The starting design is a 124-residue nanobody that lies against the beta strands and neighbouring loops of a DUF11 domain-containing protein from Thiothrix.

Target sequence: MLKTSYACLGLCFISYQALAQPQVELNLTQLLDPDCQGNLLVEATHIEPGQCIRYQVSVTNKGTSVAQTVVLKLPIPTHTVLQPGLASQSLTPVRGSQPNQQLQTQLDRLEAHESLSLHYTVQVM

Starting nanobody: QVQLQESGGGLVQAGGSLRLSCATSTHIFDLFAVAWFRQAPGKEREFVAVLILYDGSTDYANSVKNRFTISRDNAKNTVYLQMNSLKPEDTAVYYCAATSRIRDGRDPADYTNWGQGTQVTVSS

Computed backbone of the complex, before any changes:
């Protein structure tokens, strides 16, 4: 029988019953999009002004329970211009505070062990 | 909405090689994963290989490991399956599948978009 009974000294690992909880992780990587068309994505270490950066975002729930109402905020770097036609449709700019340089989306549910990806592209100025 | 089109199937002698292609109607980085499944007559569709697009990681069924390689060409929006050292038991219709979300990349139920399949026949 698991220690879920907590009969072992009444040590409350009630926080351990809370271990059945979501654990959302983000991984962000970047690719060069040299003509800003989304068709020639390559790995690169040097990006010139006028070229684009494609950001790939992996979202994974490594937890054991569903994550609900997951709000993701993704940065738009300074000195870049968002390319809205080259972004996941669920990402919307966050208007208001400066720098006005975030994209946001909300995931209603991300099931345990579920992964998905988002992307967006910026042009370097 | 993503459309997938397989090509490259055919007849080959045992020990030979084929490369299958899966062209996508969208940029492949708009997808989370692309996988190959196969179905032999009278059998259930079985997992062959998967490519996780954001990090390039791959996984293979034990029966094809070290003989098959999944890869991609981002400029052509195409995923490949290189099949070497083919055996008669590799004979099947091969399907390309794609999804923007997965839980178990080996489970066909994770995949929301499927191609029509391409026949691979390996003669003894």
């Amino acid at each position: 029988m698991l220690k879920t009974s907590y009969a072992c000294l009444g040590l409350c690992f009630i926080s351990y019953q809370a271990l059945a909880q979501p654990q959302v992780e983000l991984n962000l990587t970047q690719l060069l999009d040299p003509d800003c068309q989304g068709n020639l994505l390559v790995e690169a270490t040097h990006i010139e002004p006028g070229q684009c950066i494609r950001y790939q975002v992996s979202v994974t729930n490594k937890g054991t329970s569903v994550a609900q109402t997951v709000v993701l905020k993704l940065p738009i770097p300074t000195h870049t211009v968002l390319q809205p036609g080259l972004a996941s449709q669920s990402l919307t700019p966050v208007r208001g505070s400066q720098p006005n340089q975030q994209l946001q989306t909300q995931l209603d549910r991300l099931e345990a062990h579920e992964s998905l990806s988002l992307h967006y592209t910026v042009q370097v100025m | 909405q993503v459309q997938l089109q397989e090509s490259g199937g055919g007849l080959v002698q045992a020990g030979g090689s084929l490369r299958l292609s899966c062209a996508t109607s969208t940029h492949i980085f708009d997808l989370f994963a692309v996988a190959w499944f196969r179905q032999a007559p009278g059998k259930e569709r079985e997992f062959v290989a998967v490519l996780i697009l954001y990090d390039g990681s791959t996984d293979y069924a034990n029966s094809v490991k070290n003989r098959f390689t999944i890869s991609r060409d981002n400029a052509k929006n195409t995923v490949y399956l290189q099949m070497n050292s083919l055996k008669p038991e590799d004979t099947a219709v091969y399907y390309c599948a794609a999804t923007s979300r997965i839980r178990d990349g080996r489970d066909p139920a994770d995949y929301t978009n499927w191609g029509q399949g391409t026949q691979v026949t390996v003669s003894s």

Numbering runs sequentially along each chain and follows no antibody scheme. All structures and changes in binding described here are predicted by computer, and none has been measured.

In the nanobody's CDR1, His27 rests on target Leu41, while Phe29 lies against target Leu31, Leu41 and Gln56 and hydrogen-bonds to Gln56 through its backbone. Asp30 forms a salt bridge with target Arg54 and touches His119, and Phe32 covers the target strand from Ser115 to Ser117. From CDR2, Tyr54 reaches target Asn27 and Ser58.

In CDR3, Arg101 forms a salt bridge with target Glu114, lies along Leu116 and hydrogen-bonds to the backbone of Arg109. Ile102 pairs backbone to backbone with target Ser115. Arg103 leans on target Glu111 and Glu114 and hydrogen-bonds to the backbone of Ala112. Every mutation below is in the nanobody, and each variant is built on, and compared with, the best design so far.

The first variant combines p.Phe29Thr, p.Phe32Tyr and p.Arg101Leu, and it is expected to be a weaker binder. No reliable bound arrangement emerges, so only the old contacts can guide us. Threonine offers less hydrophobic surface to the target's leucines, tyrosine adds a hydroxyl near Ser115 to Ser117, and leucine cannot pair with Glu114. Any of these could contribute.

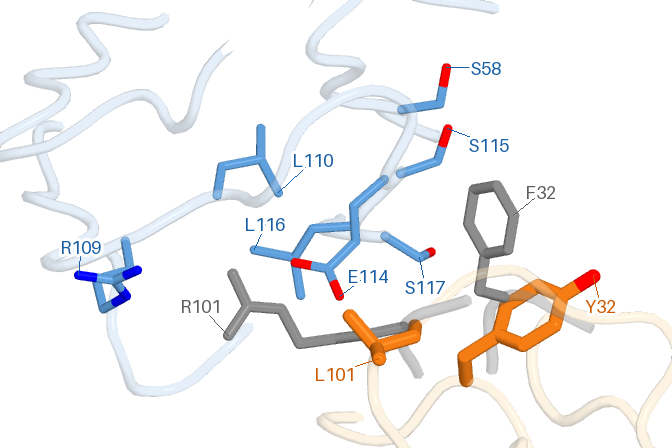
The p.Arg101Leu and p.Phe32Tyr sites near target Glu114 to Ser117, with old side chains in gray, new ones in orange and target residues in blue. In every panel, a dashed line is a polar contact in that particular model; the discussion ignores those that don't recur across predictions.

With p.Ser100Asp in CDR3, the variant is expected to bind about as well as the starting design. Serine and aspartate both only graze target Ser115, Leu116 and Ser117, so the added charge apparently finds neither a partner nor an obstacle. The mutation is not kept.

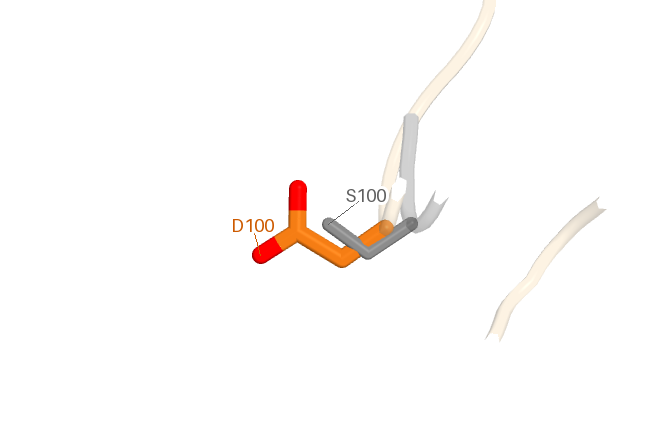
The p.Ser100Asp site, with no target residue near enough to be drawn.

Pairing p.Asp30Gly with p.Arg101Tyr gives what is expected to be a weaker binder. Its position on the target is uncertain. Glycine has no side chain to offer target Arg54, and tyrosine has no positive charge for Glu114, so two salt bridges become impossible at once and their costs cannot be separated.

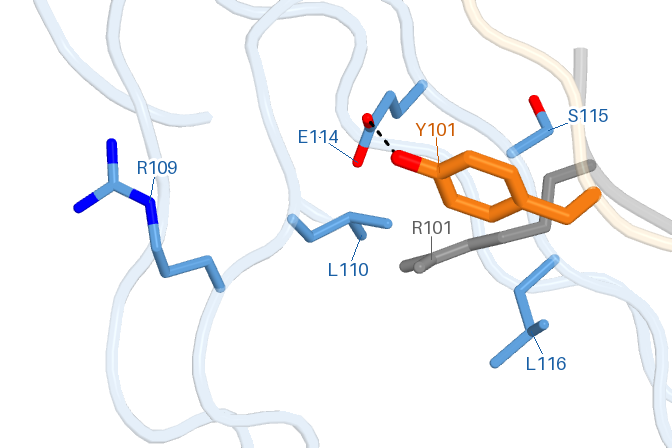
The p.Arg101Tyr site with target Arg109, Leu110 and Glu114 to Leu116.

A variant carrying p.Asp30Glu and p.Ile102Asp is also expected to be a weaker binder. It has no dependable placement either. Glutamate keeps the charge that faced target Arg54 but carries it farther out. Aspartate could in principle preserve the backbone bond of Ile102 to target Ser115, though it may put a negative charge uncomfortably near Glu114.

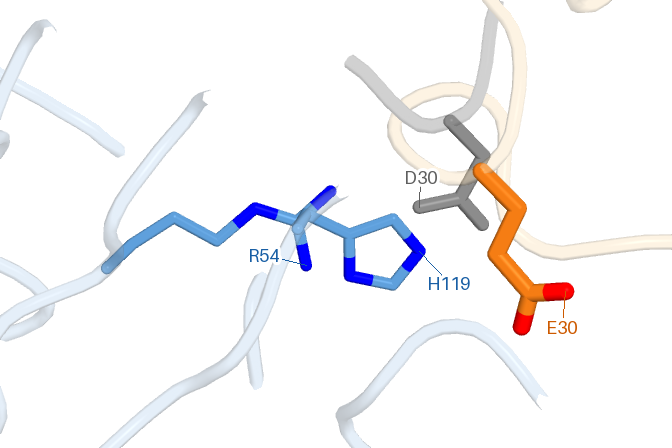
The p.Asp30Glu site with target Arg54 and His119.

Together, p.Phe29Tyr, p.Leu31Val and p.Arg103Ser are expected to make a weaker binder. The new contacts cannot be read with confidence. The nanobody's Leu31 only brushed target Ser117, so the other changes are more obvious suspects: tyrosine brings a polar group toward the target's leucines, and serine lacks arginine's reach toward Glu111, Ala112 and Glu114.

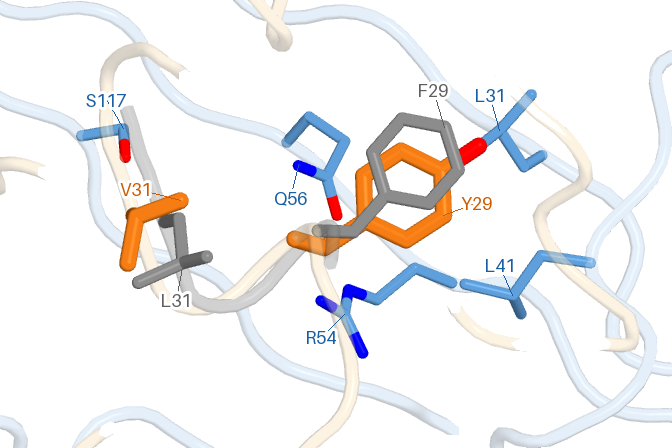
The p.Phe29Tyr and p.Leu31Val sites, with the variant laid onto the earlier design's pose, near target Leu31, Leu41, Arg54, Gln56 and Ser117.

The combination of p.Phe32Tyr, p.Tyr54Thr and p.Arg103Ile touches all three CDRs, and the expectation is a weaker binder. Again the variant does not settle convincingly on the target. Threonine shortens the side chain that reached target Asn27 and Ser58, and isoleucine cannot reproduce arginine's hydrogen bond to Ala112. Tyrosine at 32 has appeared only alongside other mutations, so its own effect is unknown.

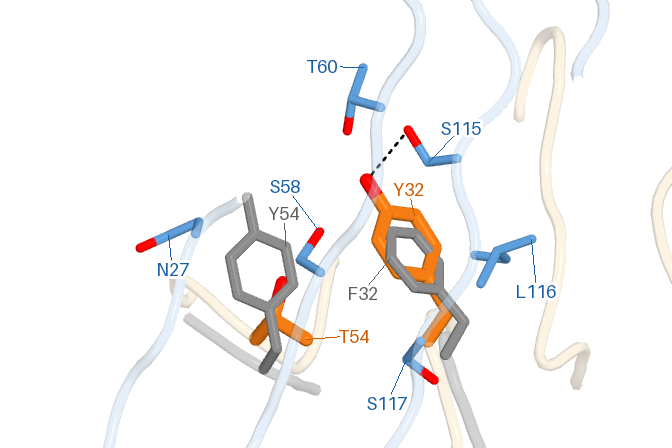
The p.Phe32Tyr and p.Tyr54Thr sites with target Asn27, Ser58, Thr60 and Ser115 to Ser117.

Introducing p.Asp30Asn and p.Leu53Ile yields a variant that is expected to be a stronger binder. Asn30 replaces the salt bridge to target Arg54 with a hydrogen bond and still touches His119. A neutral amide of aspartate's size may suit this spot because it is cheaper to strip of water. Position 53 in CDR2 has no lasting target contact with either residue, but it could influence loop shape, so the credit cannot be divided. Both mutations are carried forward.

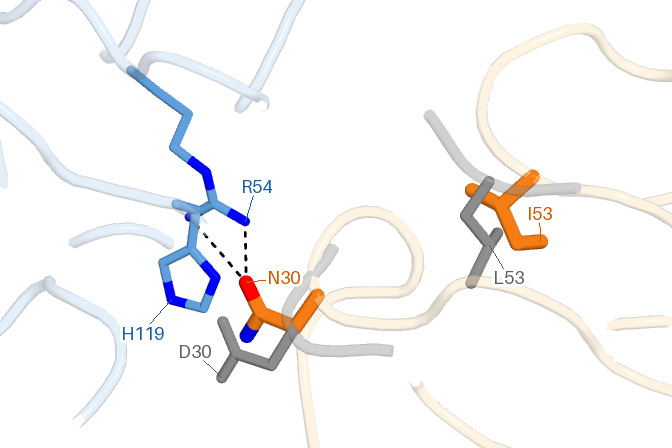
The p.Asp30Asn and p.Leu53Ile sites, with target Arg54 and His119.

After p.Tyr54Gly, expected binding is essentially unchanged. In the best design so far, the nanobody's Tyr54 only skims target Ser58, and glycine makes no persistent contact. That a whole aromatic ring can go suggests it contributes little here. Tyrosine stays.

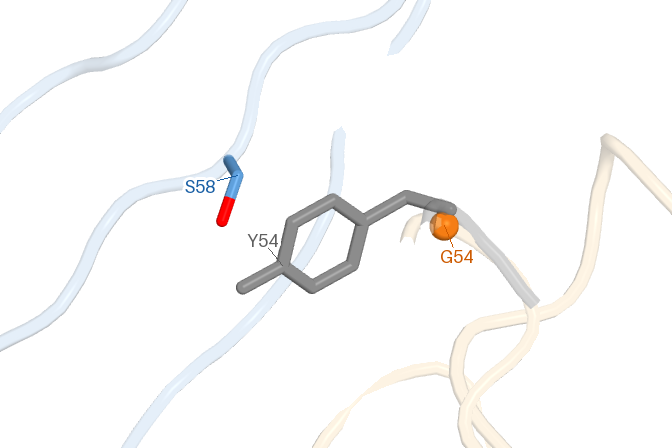
The p.Tyr54Gly site beside target Ser58.

The variant with p.Tyr54Lys and p.Arg101Ser is expected to be a much weaker binder. No trustworthy pose is found. Serine can neither form the salt bridge with target Glu114 nor stretch along Leu116. Since position 54 tolerates glycine, losing Arg101 is the likelier cause, although lysine's charge could carry a penalty of its own.

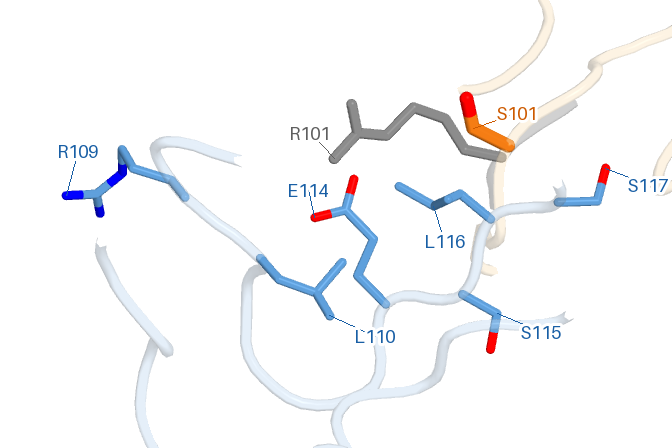
The p.Arg101Ser site, with the variant laid onto the earlier design's pose, near target Arg109, Leu110 and Glu114 to Ser117.

On its own, p.Gly105Pro in CDR3 is expected to produce a stronger binder. Neither residue holds a contact with the target, so the contacts do not explain the gain. One possibility is that proline, which restricts the backbone far more than glycine does, steadies the loop that presents Arg101 to Arg103. This variant becomes the best design so far.

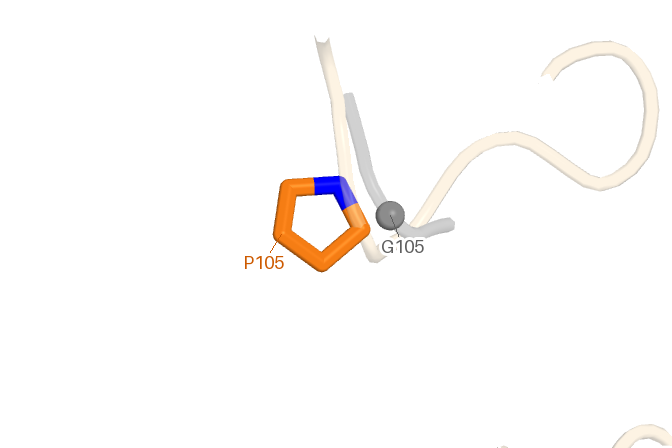
The p.Gly105Pro site, with no target residue within drawing distance.

The mutation p.Ser100Ala leaves the variant expected to be neither a stronger nor a weaker binder. Position 100 now pairs backbone to backbone with target Ser117, and alanine preserves that hydrogen bond. The serine hydroxyl seems dispensable, but with no gain the change is set aside.

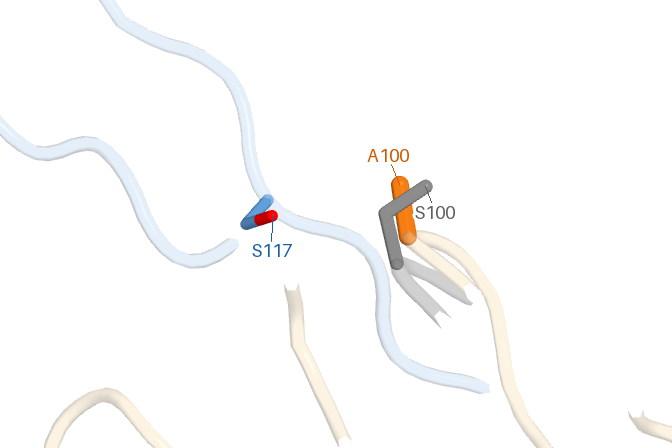
The p.Ser100Ala site next to target Ser117.

Changing CDR1 with p.His27Asp, p.Phe29Glu and p.Asn30Phe is expected to give a much weaker binder. His27 lay against target Asn39 and Leu41, and aspartate holds on to neither. Glu29 gains a salt bridge to target Arg54 and a backbone bond to His119, but gives up the packing on Leu31 and Leu41 and the backbone bonds to Arg54 and Gln56. Phe30 touches target Ser88 and His119 without asparagine's bond to Arg54. Elsewhere, the nanobody's Tyr54 meets target Gln56 and Ser100 loses its pairing with Ser117. The interface appears to have shifted, and the new salt bridge seems poor compensation.

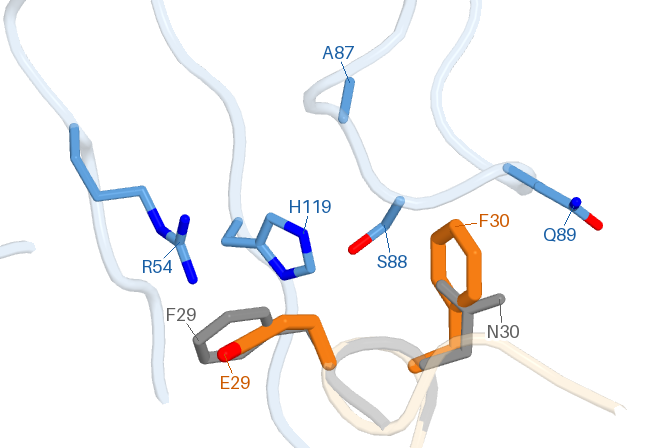
The p.Phe29Glu and p.Asn30Phe sites, with the old binder laid onto the new pose, near target Arg54, Ala87 to Gln89 and His119.

With p.Leu31Phe in CDR1, the nanobody is expected to be a stronger binder. Phenylalanine, like leucine before it, makes only glancing contact with target Ser117. Its neighbour Phe32, however, gains a backbone hydrogen bond to that serine, so the larger ring may help indirectly by adjusting how the loop sits. Phe31 is carried forward.

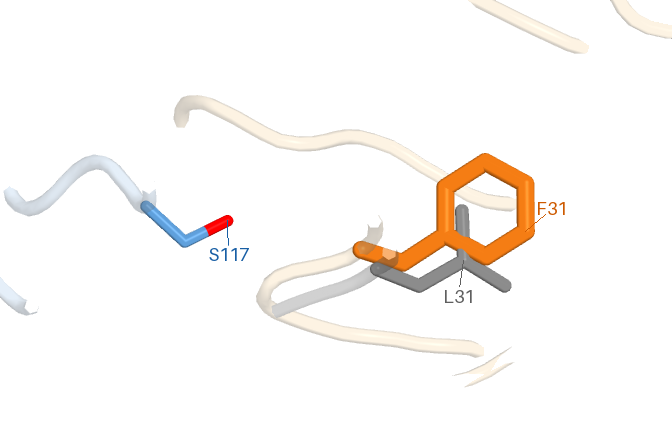
The p.Leu31Phe site near target Ser117.

The single mutation p.Phe29Ile is expected to make a weaker binder. Isoleucine keeps the packing and backbone bond with target Gln56, but loses contact with target Leu31 and Leu41, along with the backbone bond to Arg54. Being hydrophobic is evidently not enough. Isoleucine is shorter and branches at its beta carbon, right beside the backbone, which may hinder the local fit.

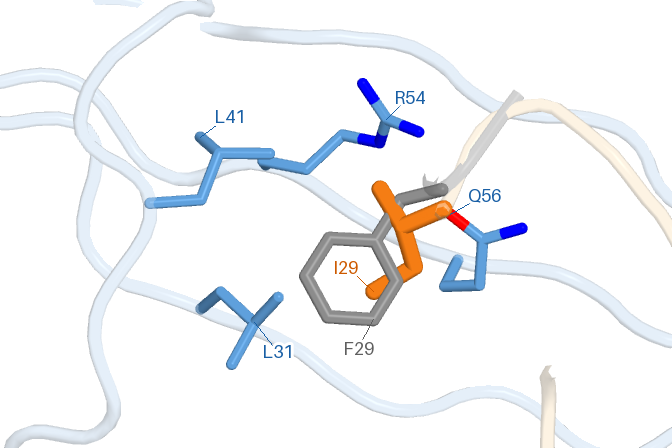
The p.Phe29Ile site with target Leu31, Leu41, Arg54 and Gln56.

Combining p.Phe29Leu, p.Phe32Ile and p.Ser100Ala gives a variant expected to be a stronger binder. Leu29 packs against target Leu41 and keeps the backbone bonds to Arg54 and Gln56, though its side chain no longer lies on target Leu31 or Gln56. Ile32 stays on target Ser115 and Ser117, without the Leu116 contact or the backbone bond to Ser117. Ala100 maintains its own pairing with Ser117. Contacts are lost rather than gained, so they do not account for the improvement. Ala100 made no difference alone, which points toward the CDR1 changes without singling out either. All three mutations are kept.

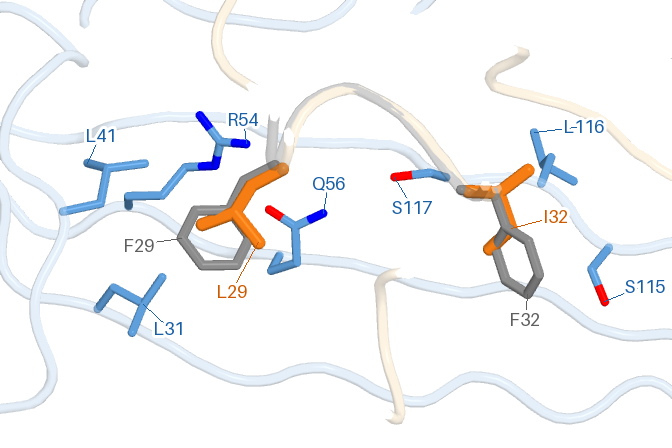
The p.Phe29Leu and p.Phe32Ile sites with target Leu31, Leu41, Arg54, Gln56 and Ser115 to Ser117.

A variant with p.Asn30Thr and p.Ile32Pro is expected to be a much weaker binder. Thr30 loses the hydrogen bond to target Arg54 and the packing on His119, and Pro32 hardly reaches Ser115 and Ser117. The disturbance spreads: His27 leaves target Asn39, while Leu29 trades target Leu41 for Leu31 and loses its backbone bond to Arg54. A beta-branched residue and a proline so close together plausibly distort CDR1.

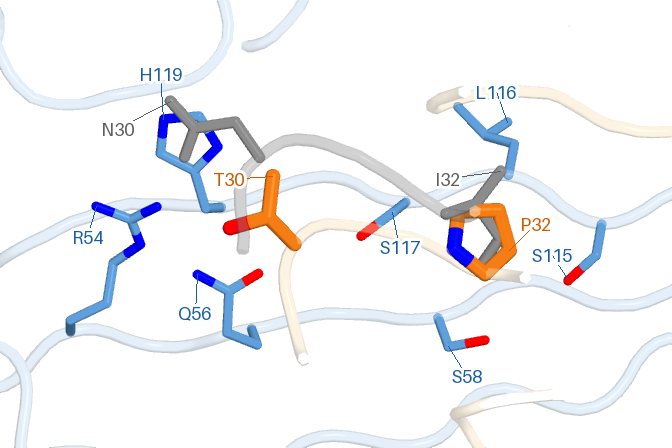
The p.Asn30Thr and p.Ile32Pro sites with target Arg54, Gln56, Ser58, Ser115 to Ser117 and His119.

Swapping one isomer for another, p.Leu29Ile is expected to yield a weaker binder. Isoleucine retains the packing on target Leu41 and the backbone bond to Gln56, but the bond to Arg54 disappears and His27 loses Asn39. Both isoleucine variants at position 29 lose that same Arg54 bond, which supports the idea that beta branching disturbs the backbone here.

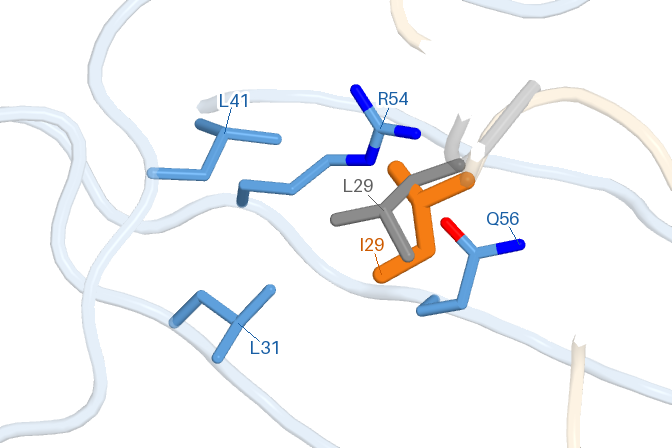
The p.Leu29Ile site with target Leu31, Leu41, Arg54 and Gln56.

For p.Asn30Tyr, the expected result is a weaker binder. Tyrosine still touches target His119 and gains a backbone bond to Ser117, but it loses the hydrogen bond to Arg54. Its neighbours suffer too: His27 parts from target Asn39, Leu29 loses its backbone bond to Arg54, and Ile32 comes off Ser117. The ring is probably too bulky to let the loop sit as it does with asparagine.

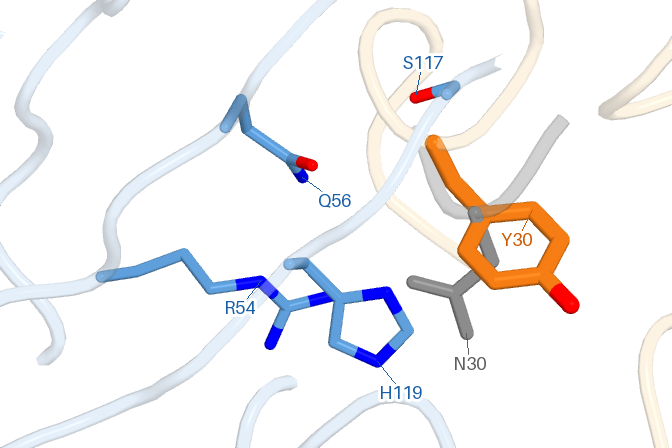
The p.Asn30Tyr site with target Arg54, Gln56, Ser117 and His119.

The best design overall carries p.Phe29Leu, p.Asp30Asn, p.Leu31Phe, p.Phe32Ile, p.Leu53Ile, p.Ser100Ala and p.Gly105Pro. It is expected to be a much stronger binder than the starting design, although confidence in its predicted interface is only moderate.

Final nanobody: QVQLQESGGGLVQAGGSLRLSCATSTHILNFIAVAWFRQAPGKEREFVAVLIIYDGSTDYANSVKNRFTISRDNAKNTVYLQMNSLKPEDTAVYYCAATARIRDPRDPADYTNWGQGTQVTVSS

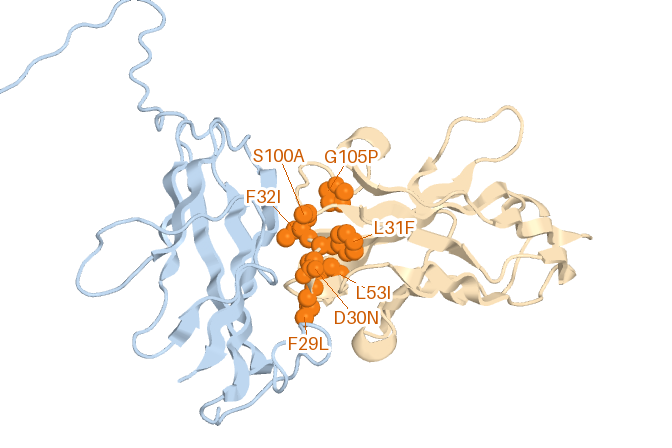
The whole final complex, with the target in pale blue, the nanobody in pale orange and side chains that differ from the start as orange spheres.

For this target, the predictions favor a CDR1 that lies closely against Asn39, Leu41, Arg54 and Gln56. His27 covers the first two. Position 29 does best with a hydrophobic side chain without beta branching, leucine or phenylalanine, that reaches target Leu41 while its backbone bonds to Arg54 and Gln56. Position 30 suits a small polar residue, with asparagine bonding to target Arg54 and resting on His119. Phenylalanine is favored at 31, and isoleucine serves at 32 against target Ser115 and Ser117.

In CDR3, the predictions favor backbone pairing from positions 100 and 102 to target Ser117 and Ser115, with the long, positive side chains of Arg101 and Arg103 beside Glu114 and the adjoining loop. Every variant that replaces either arginine is expected to be a weaker binder, though each also carries other mutations. Proline at 105 helps without direct contact, while the side chains at 54 and 100 appear to matter little.

The changes to avoid, on these predictions, are isoleucine at 29 and tyrosine at 30. On the less direct evidence of combined mutations, the same goes for acidic residues at 27 and 29, threonine at 30 with proline at 32, and the loss of either CDR3 arginine.